User: The target is a muconolactone isomerase domain-containing protein from Actinomycetes: MPTFMVIATFDPETDLPQMKSVIAEEVAQVKVLQGEGRLTSLHISSARGTVFLGILAEDAAEAQATVQTLPMAKWWAIDVYPTDQPPA

The starting binder is a nanobody: EVQLQASGGGLVQAGGSLRLSCAASGSDFRIIAMAWYRQSPGKERELVAKSLYGRIRYADSVKGRFTISNDAAKNTVDLQMNSLKPEDTAVYYCNAYFLYADPRRFDIEDVWGQGTQVTVSS

Where is the site?

Expert: It spans target helix residues L16, P17, M19, K20, I23, V27 and S46 to R48, strand residues F10, I44 and G49, and the loop from D11 to T14. Numbering is sequential along each chain, with no antibody scheme. All structures and binding effects here are computed, so however reasonable they look, none is a measurement.

User: What do Y97L and D107L in the binder's CDR3 do?

Expert: Together they leave predicted binding about the same. Neither this variant nor the starting design can be placed reliably on the target, so there are no contacts to interpret. The start remains the current lead.

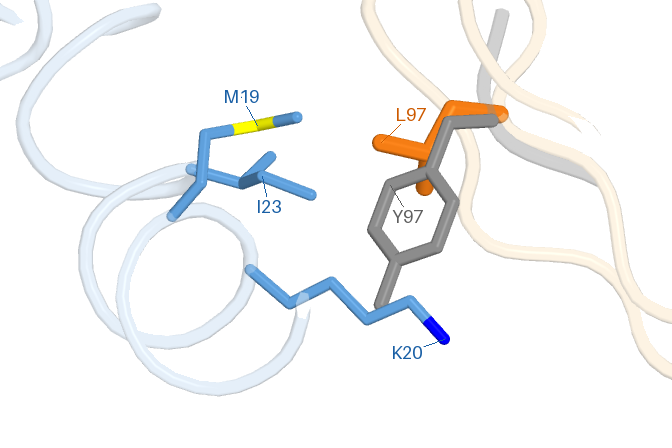
Y97L near target M19, K20 and I23, with the old binder overlaid on the new pose (old side chain gray, new orange, target blue). Here and below, any dashes link polar atoms that lie close in one sampled model; the text counts only contacts that most of the models share.

User: And Y53F in CDR2 with F98L in CDR3?

Expert: This pair is predicted to improve binding greatly and becomes the current lead. A credible pose emerges, with F53 against target F10 and G49, while L98 makes no lasting contact. Phenylalanine plausibly suits that nonpolar patch, but either substitution could be responsible.

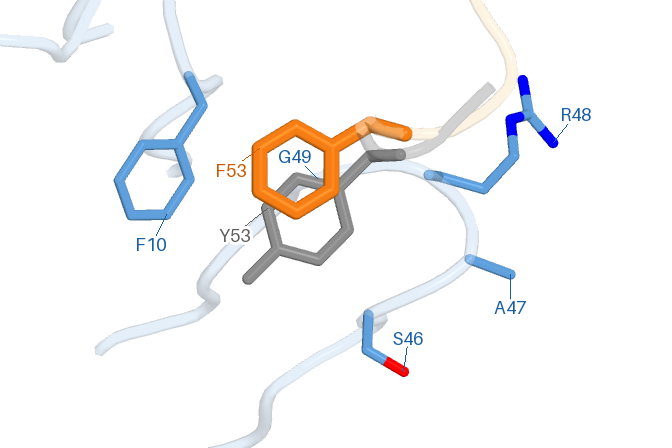
Y53F beside target F10 and S46 to G49.

User: What about F53Y with E109Y in CDR3?

Expert: They are predicted to impair binding. The pose shifts: Y53 adds target I44 and V51 to F10 and G49, and position 109 loses its faint touch on target K20. Binder K50 and L52 gain contacts, while F106 leaves target I44. Extra contacts need not mean a better fit, and the blame cannot be assigned to one substitution.

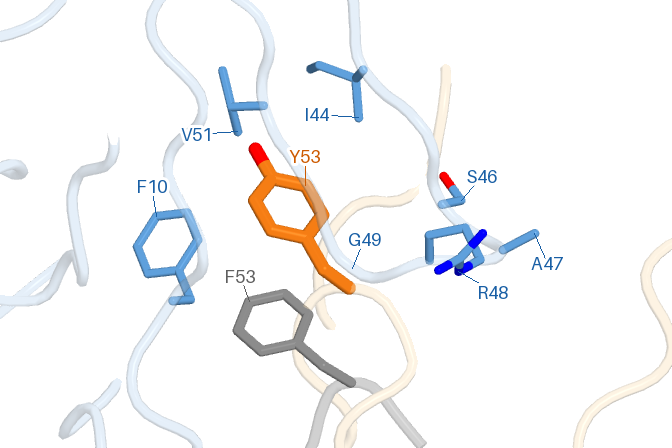
F53Y among target F10, I44, G49 and V51.

User: How does L52Q in CDR2 fare?

Expert: L52Q is predicted to improve binding and is carried forward. Leucine rests against target T14 and L16. Glutamine keeps the L16 contact and hydrogen-bonds to the backbone of target P12 and T14, which a hydrocarbon side chain cannot do. Those bonds probably explain the gain, perhaps helped by binder Y97 reaching target P17 and I108 reaching target M19.

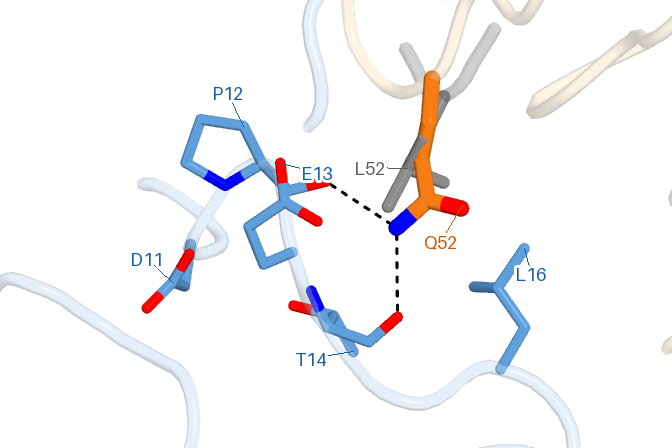
L52Q beside target D11 to T14 and L16.

User: What happens with F53M and Y97L?

Expert: The combination is predicted to impair binding severely. M53 keeps target F10 and G49 but trades L16 for P12 and R48. L97 still meets target L16 and P17, while binder R30 loses target S46 and I108 no longer packs against target K20. Removing two aromatic rings may loosen the fit, though their effects are not separated.

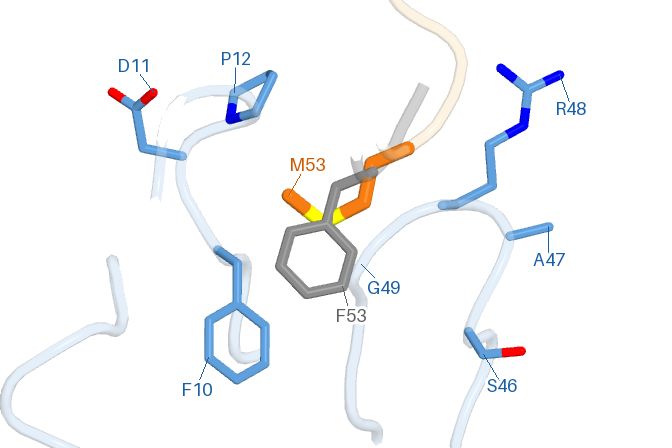
F53M with target F10, P12, R48 and G49.

User: And F53Y alone?

Expert: Predicted binding is essentially unchanged, so F53 stays. Tyrosine retains target F10 and G49 while losing L16. The hydroxyl seems tolerated, which suggests E109Y contributed to the earlier setback, although that variant also lacks Q52.

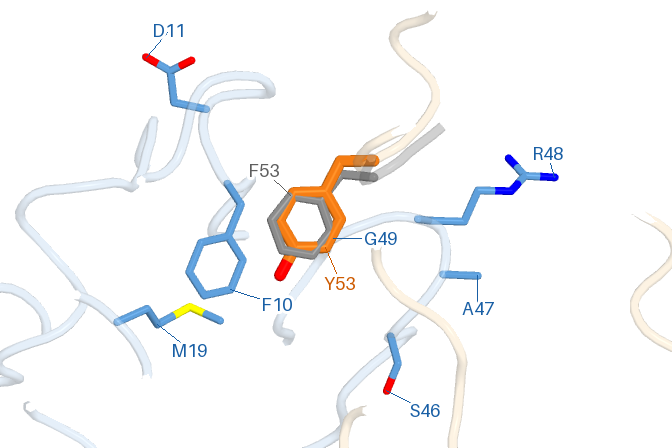
F53Y near target F10, M19 and G49.

User: What comes of Q52N with I108Q in CDR3?

Expert: This variant is predicted to impair binding sharply, and no dependable pose remains. In the current lead, Q52 bonds to the target loop, while I108 lies against target M19, K20 and I23 and hydrogen-bonds through its backbone to K20. Asparagine may be too short to reach the loop, and glutamine too polar for the helix surface.

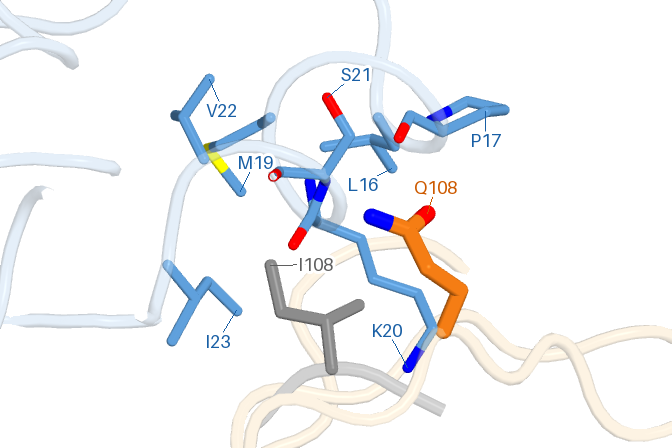
I108Q overlaid on the earlier pose, near target M19, K20 and I23.

User: How about G54E in CDR2 and F106I in CDR3?

Expert: They make little difference to predicted binding and are not kept. G54 only grazes target A47, whereas E54 contacts A47 and forms a salt bridge with target R48. Meanwhile, I106 keeps target V27 but loses I23. A gain and a loss may cancel, or both may be small.

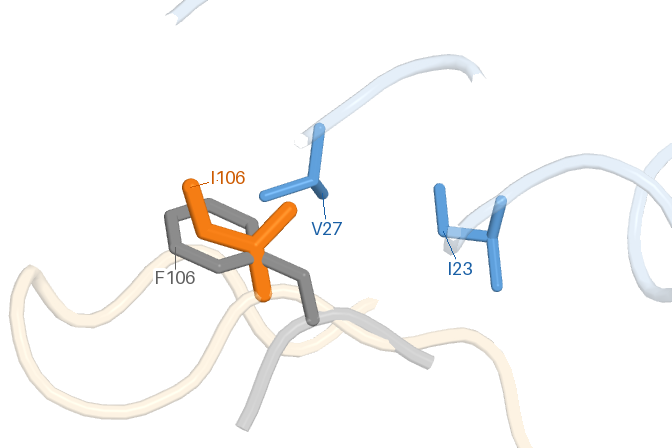
F106I beside target I23 and V27.

User: What do F53V and I108Y do?

Expert: They are predicted to impair binding badly, leaving the binder's placement uncertain. Valine may be too small to cover target F10, L16 and G49 as F53 does, and tyrosine may crowd the space I108 fills beside target M19, K20 and I23. Either could be enough.

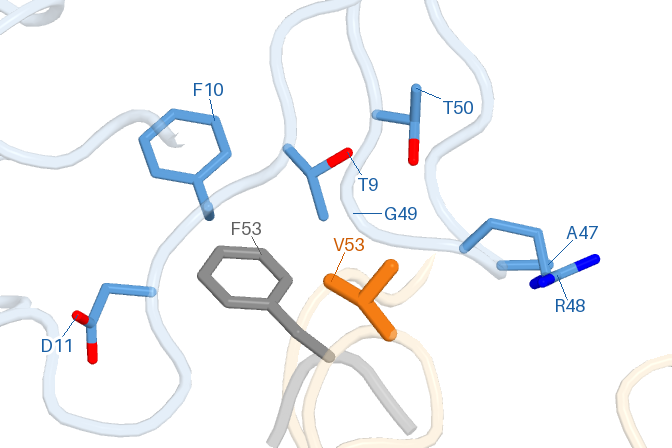
F53V near target F10, R48 and G49.

User: And Y97R with I108Q?

Expert: These substitutions are predicted to impair binding heavily, and the pose becomes unreliable. Y97 normally covers target L16 and P17, next to the stretch that I108 covers. Putting charged and polar groups on this largely nonpolar surface is a likely cause.

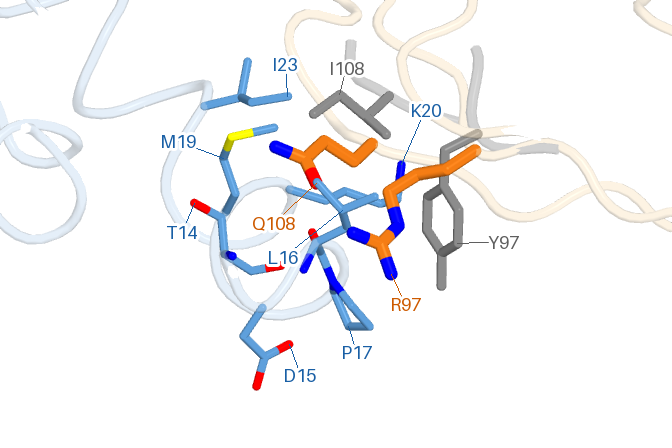
I108Q and Y97R overlaid on the earlier pose, near target L16, P17, M19 and K20.

User: What if Y97R comes with Q52V?

Expert: That pairing is also predicted to impair binding greatly, with no trustworthy pose. Valine's side chain cannot reproduce the bonds from Q52 to target P12 and T14, and arginine seems a poor partner for target L16 and P17. Y97R appears in both variants, but never alone, so its own cost is unknown.

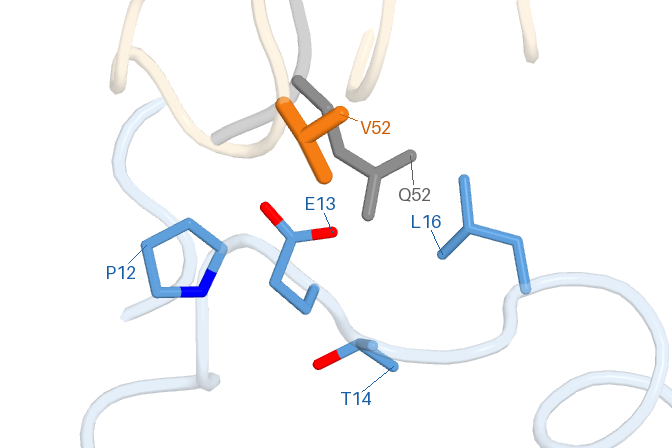
Q52V beside target P12, E13, T14 and L16.

User: What does Q52R do by itself?

Expert: Q52R is predicted to impair binding. Arginine preserves the contact with target L16 and the bond to the T14 backbone, but drops the bond to P12. Glutamine's amide apparently has the length and geometry to engage both.

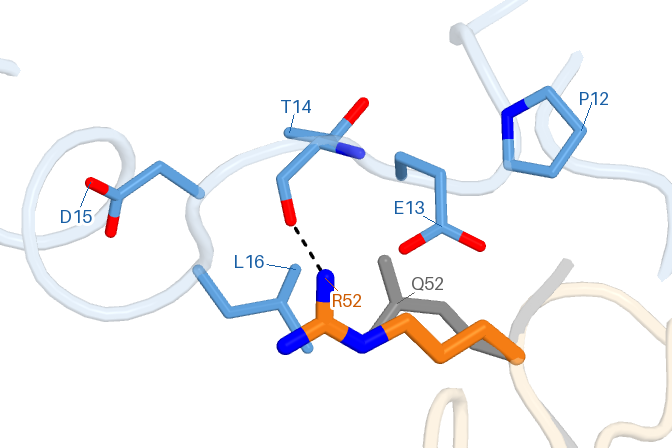
Q52R alongside target P12 to L16.

User: And R30Q in CDR1?

Expert: Binding is predicted to stay level, and R30 is retained. Both side chains lean on target S46, so this contact does not seem to need a positive charge.

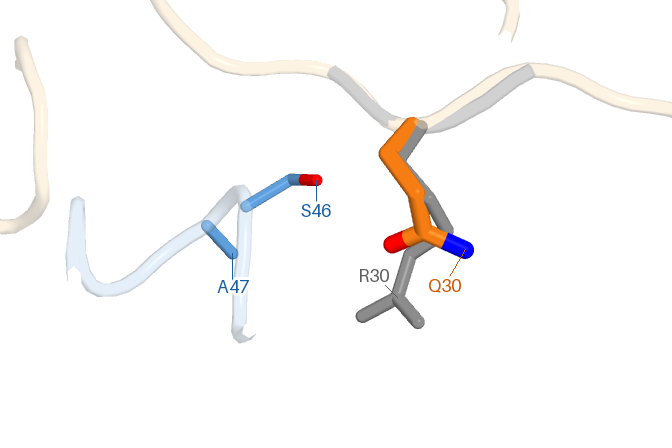
R30Q next to target S46 and A47.

User: What about D110N in CDR3?

Expert: It is predicted to improve binding and joins the current lead. Neither residue holds a contact with the target, although binder F53 now reaches target R48. Removing a negative charge might alter how CDR3 sits, but the contacts do not establish a cause.

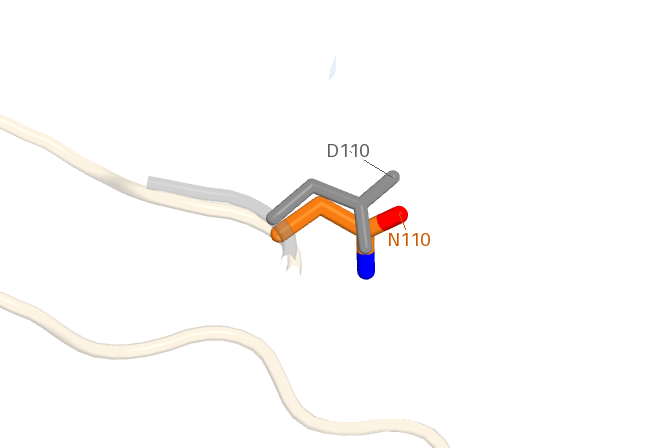
D110N, with no target residue close enough to draw.

User: How do A101V and I108L, both in CDR3, fare?

Expert: The two are predicted to improve binding, and both are kept. V101 brushes target S46, where alanine has no stable contact. L108 retains target M19 and K20, including its backbone hydrogen bond, and exchanges I23 for L16. Leucine's branching may fit this helix better, but valine could share the credit.

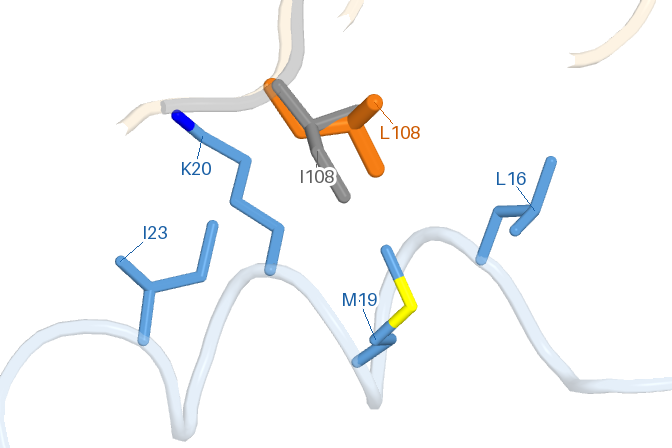
I108L among target L16, M19, K20 and I23.

User: What follows from R30T with R57K in CDR2?

Expert: No appreciable change in binding is predicted, so the current lead stands. T30 touches target A47 as well as S46, and K57 preserves arginine's salt bridge to target E13. Elsewhere, binder F106 swaps target I44 for M72, and F53 loses target R48.

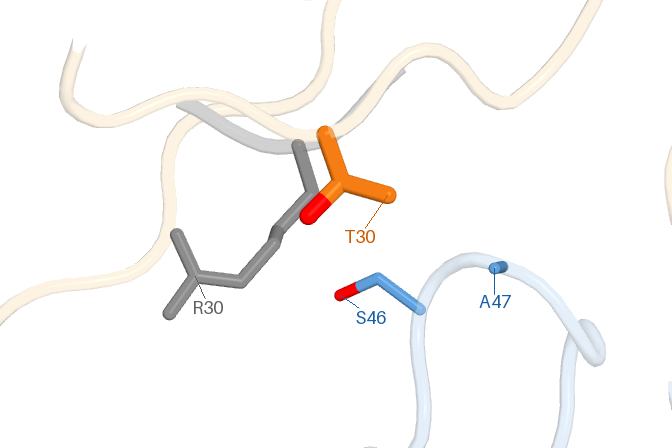
R30T beside target S46 and A47.

User: And F53K?

Expert: F53K is predicted to impair binding drastically, and the binder has no well-defined pose. Phenylalanine sits against target F10, L16, R48 and G49. Lysine removes the ring and would bring a positive charge to a nonpolar patch beside R48, both probably unfavorable.

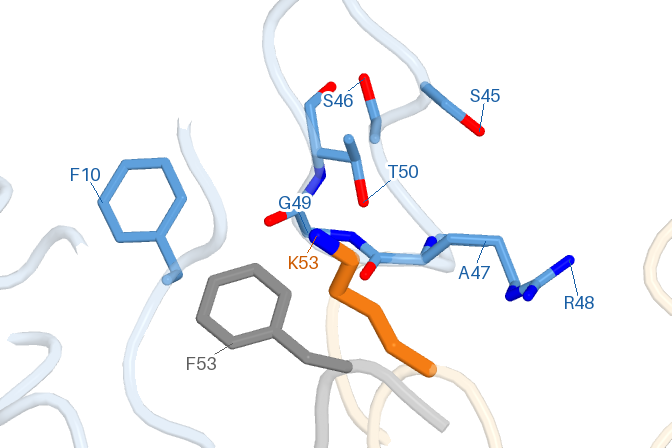
F53K overlaid on the earlier pose, near target F10, R48 and G49.

User: What about R57K with F106L?

Expert: This variant is predicted to impair binding. L106 keeps target I23 and V27 but loses I44, and K57 no longer bridges to target E13. Lysine holds that bridge when paired with R30T, so its effect may depend on context, and the smaller side chain at 106 may also contribute.

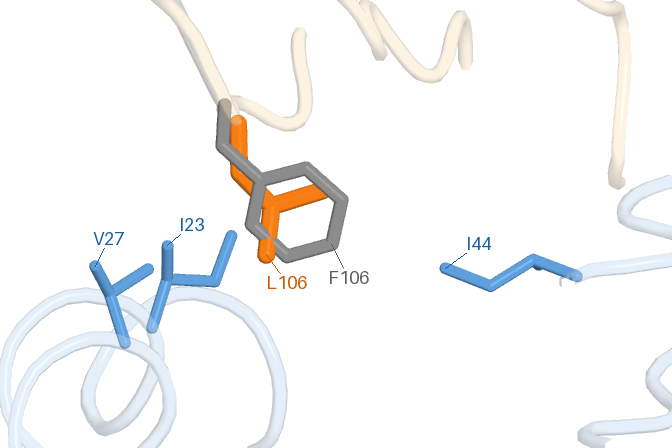
F106L with target I23, V27 and I44.

User: Which design comes out best overall?

Expert: It carries L52Q, Y53F, F98L, A101V, I108L and D110N: EVQLQASGGGLVQAGGSLRLSCAASGSDFRIIAMAWYRQSPGKERELVAKSQFGRIRYADSVKGRFTISNDAAKNTVDLQMNSLKPEDTAVYYCNAYLLYVDPRRFDLENVWGQGTQVTVSS

It is predicted to bind far better than the start, with a confidently modelled interface.

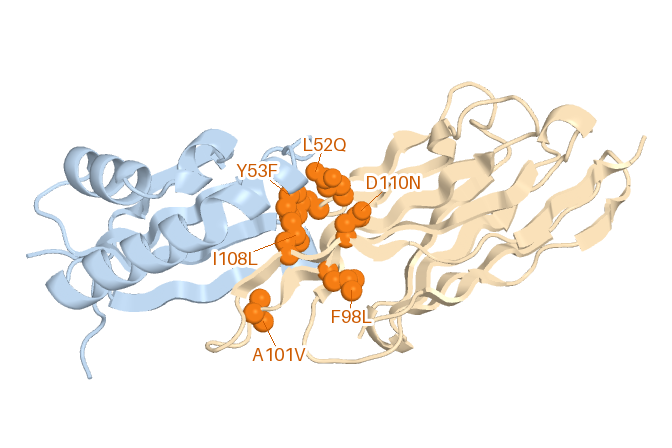
The final complex, with the target pale blue, the binder pale orange and side chains that differ from the start as orange spheres.

User: What does this target want from a binder?

Expert: The predictions favor nonpolar packing supported by well-placed polar groups. In CDR2, that means glutamine at 52 to bond with the backbone of target P12 and T14, and an aromatic ring at 53 against target F10 and G49. Single substitutions support both choices, along with asparagine over aspartate at 110.

Paired substitutions suggest keeping Y97 on target L16 and P17, leucine or isoleucine at 108 on target M19 and K20, and a large hydrophobic residue at 106 near target I23, V27 and I44. Around these, binder R55 and R57 form salt bridges with target E13, and D107 with target K20. Binder R30 and I32 meet target S46, with position 30 tolerating change.

The predictions argue against lysine at 53 and arginine at 52. They also disfavor combinations that shorten residue 52, remove the ring at 53, replace Y97, or put glutamine or tyrosine at 108.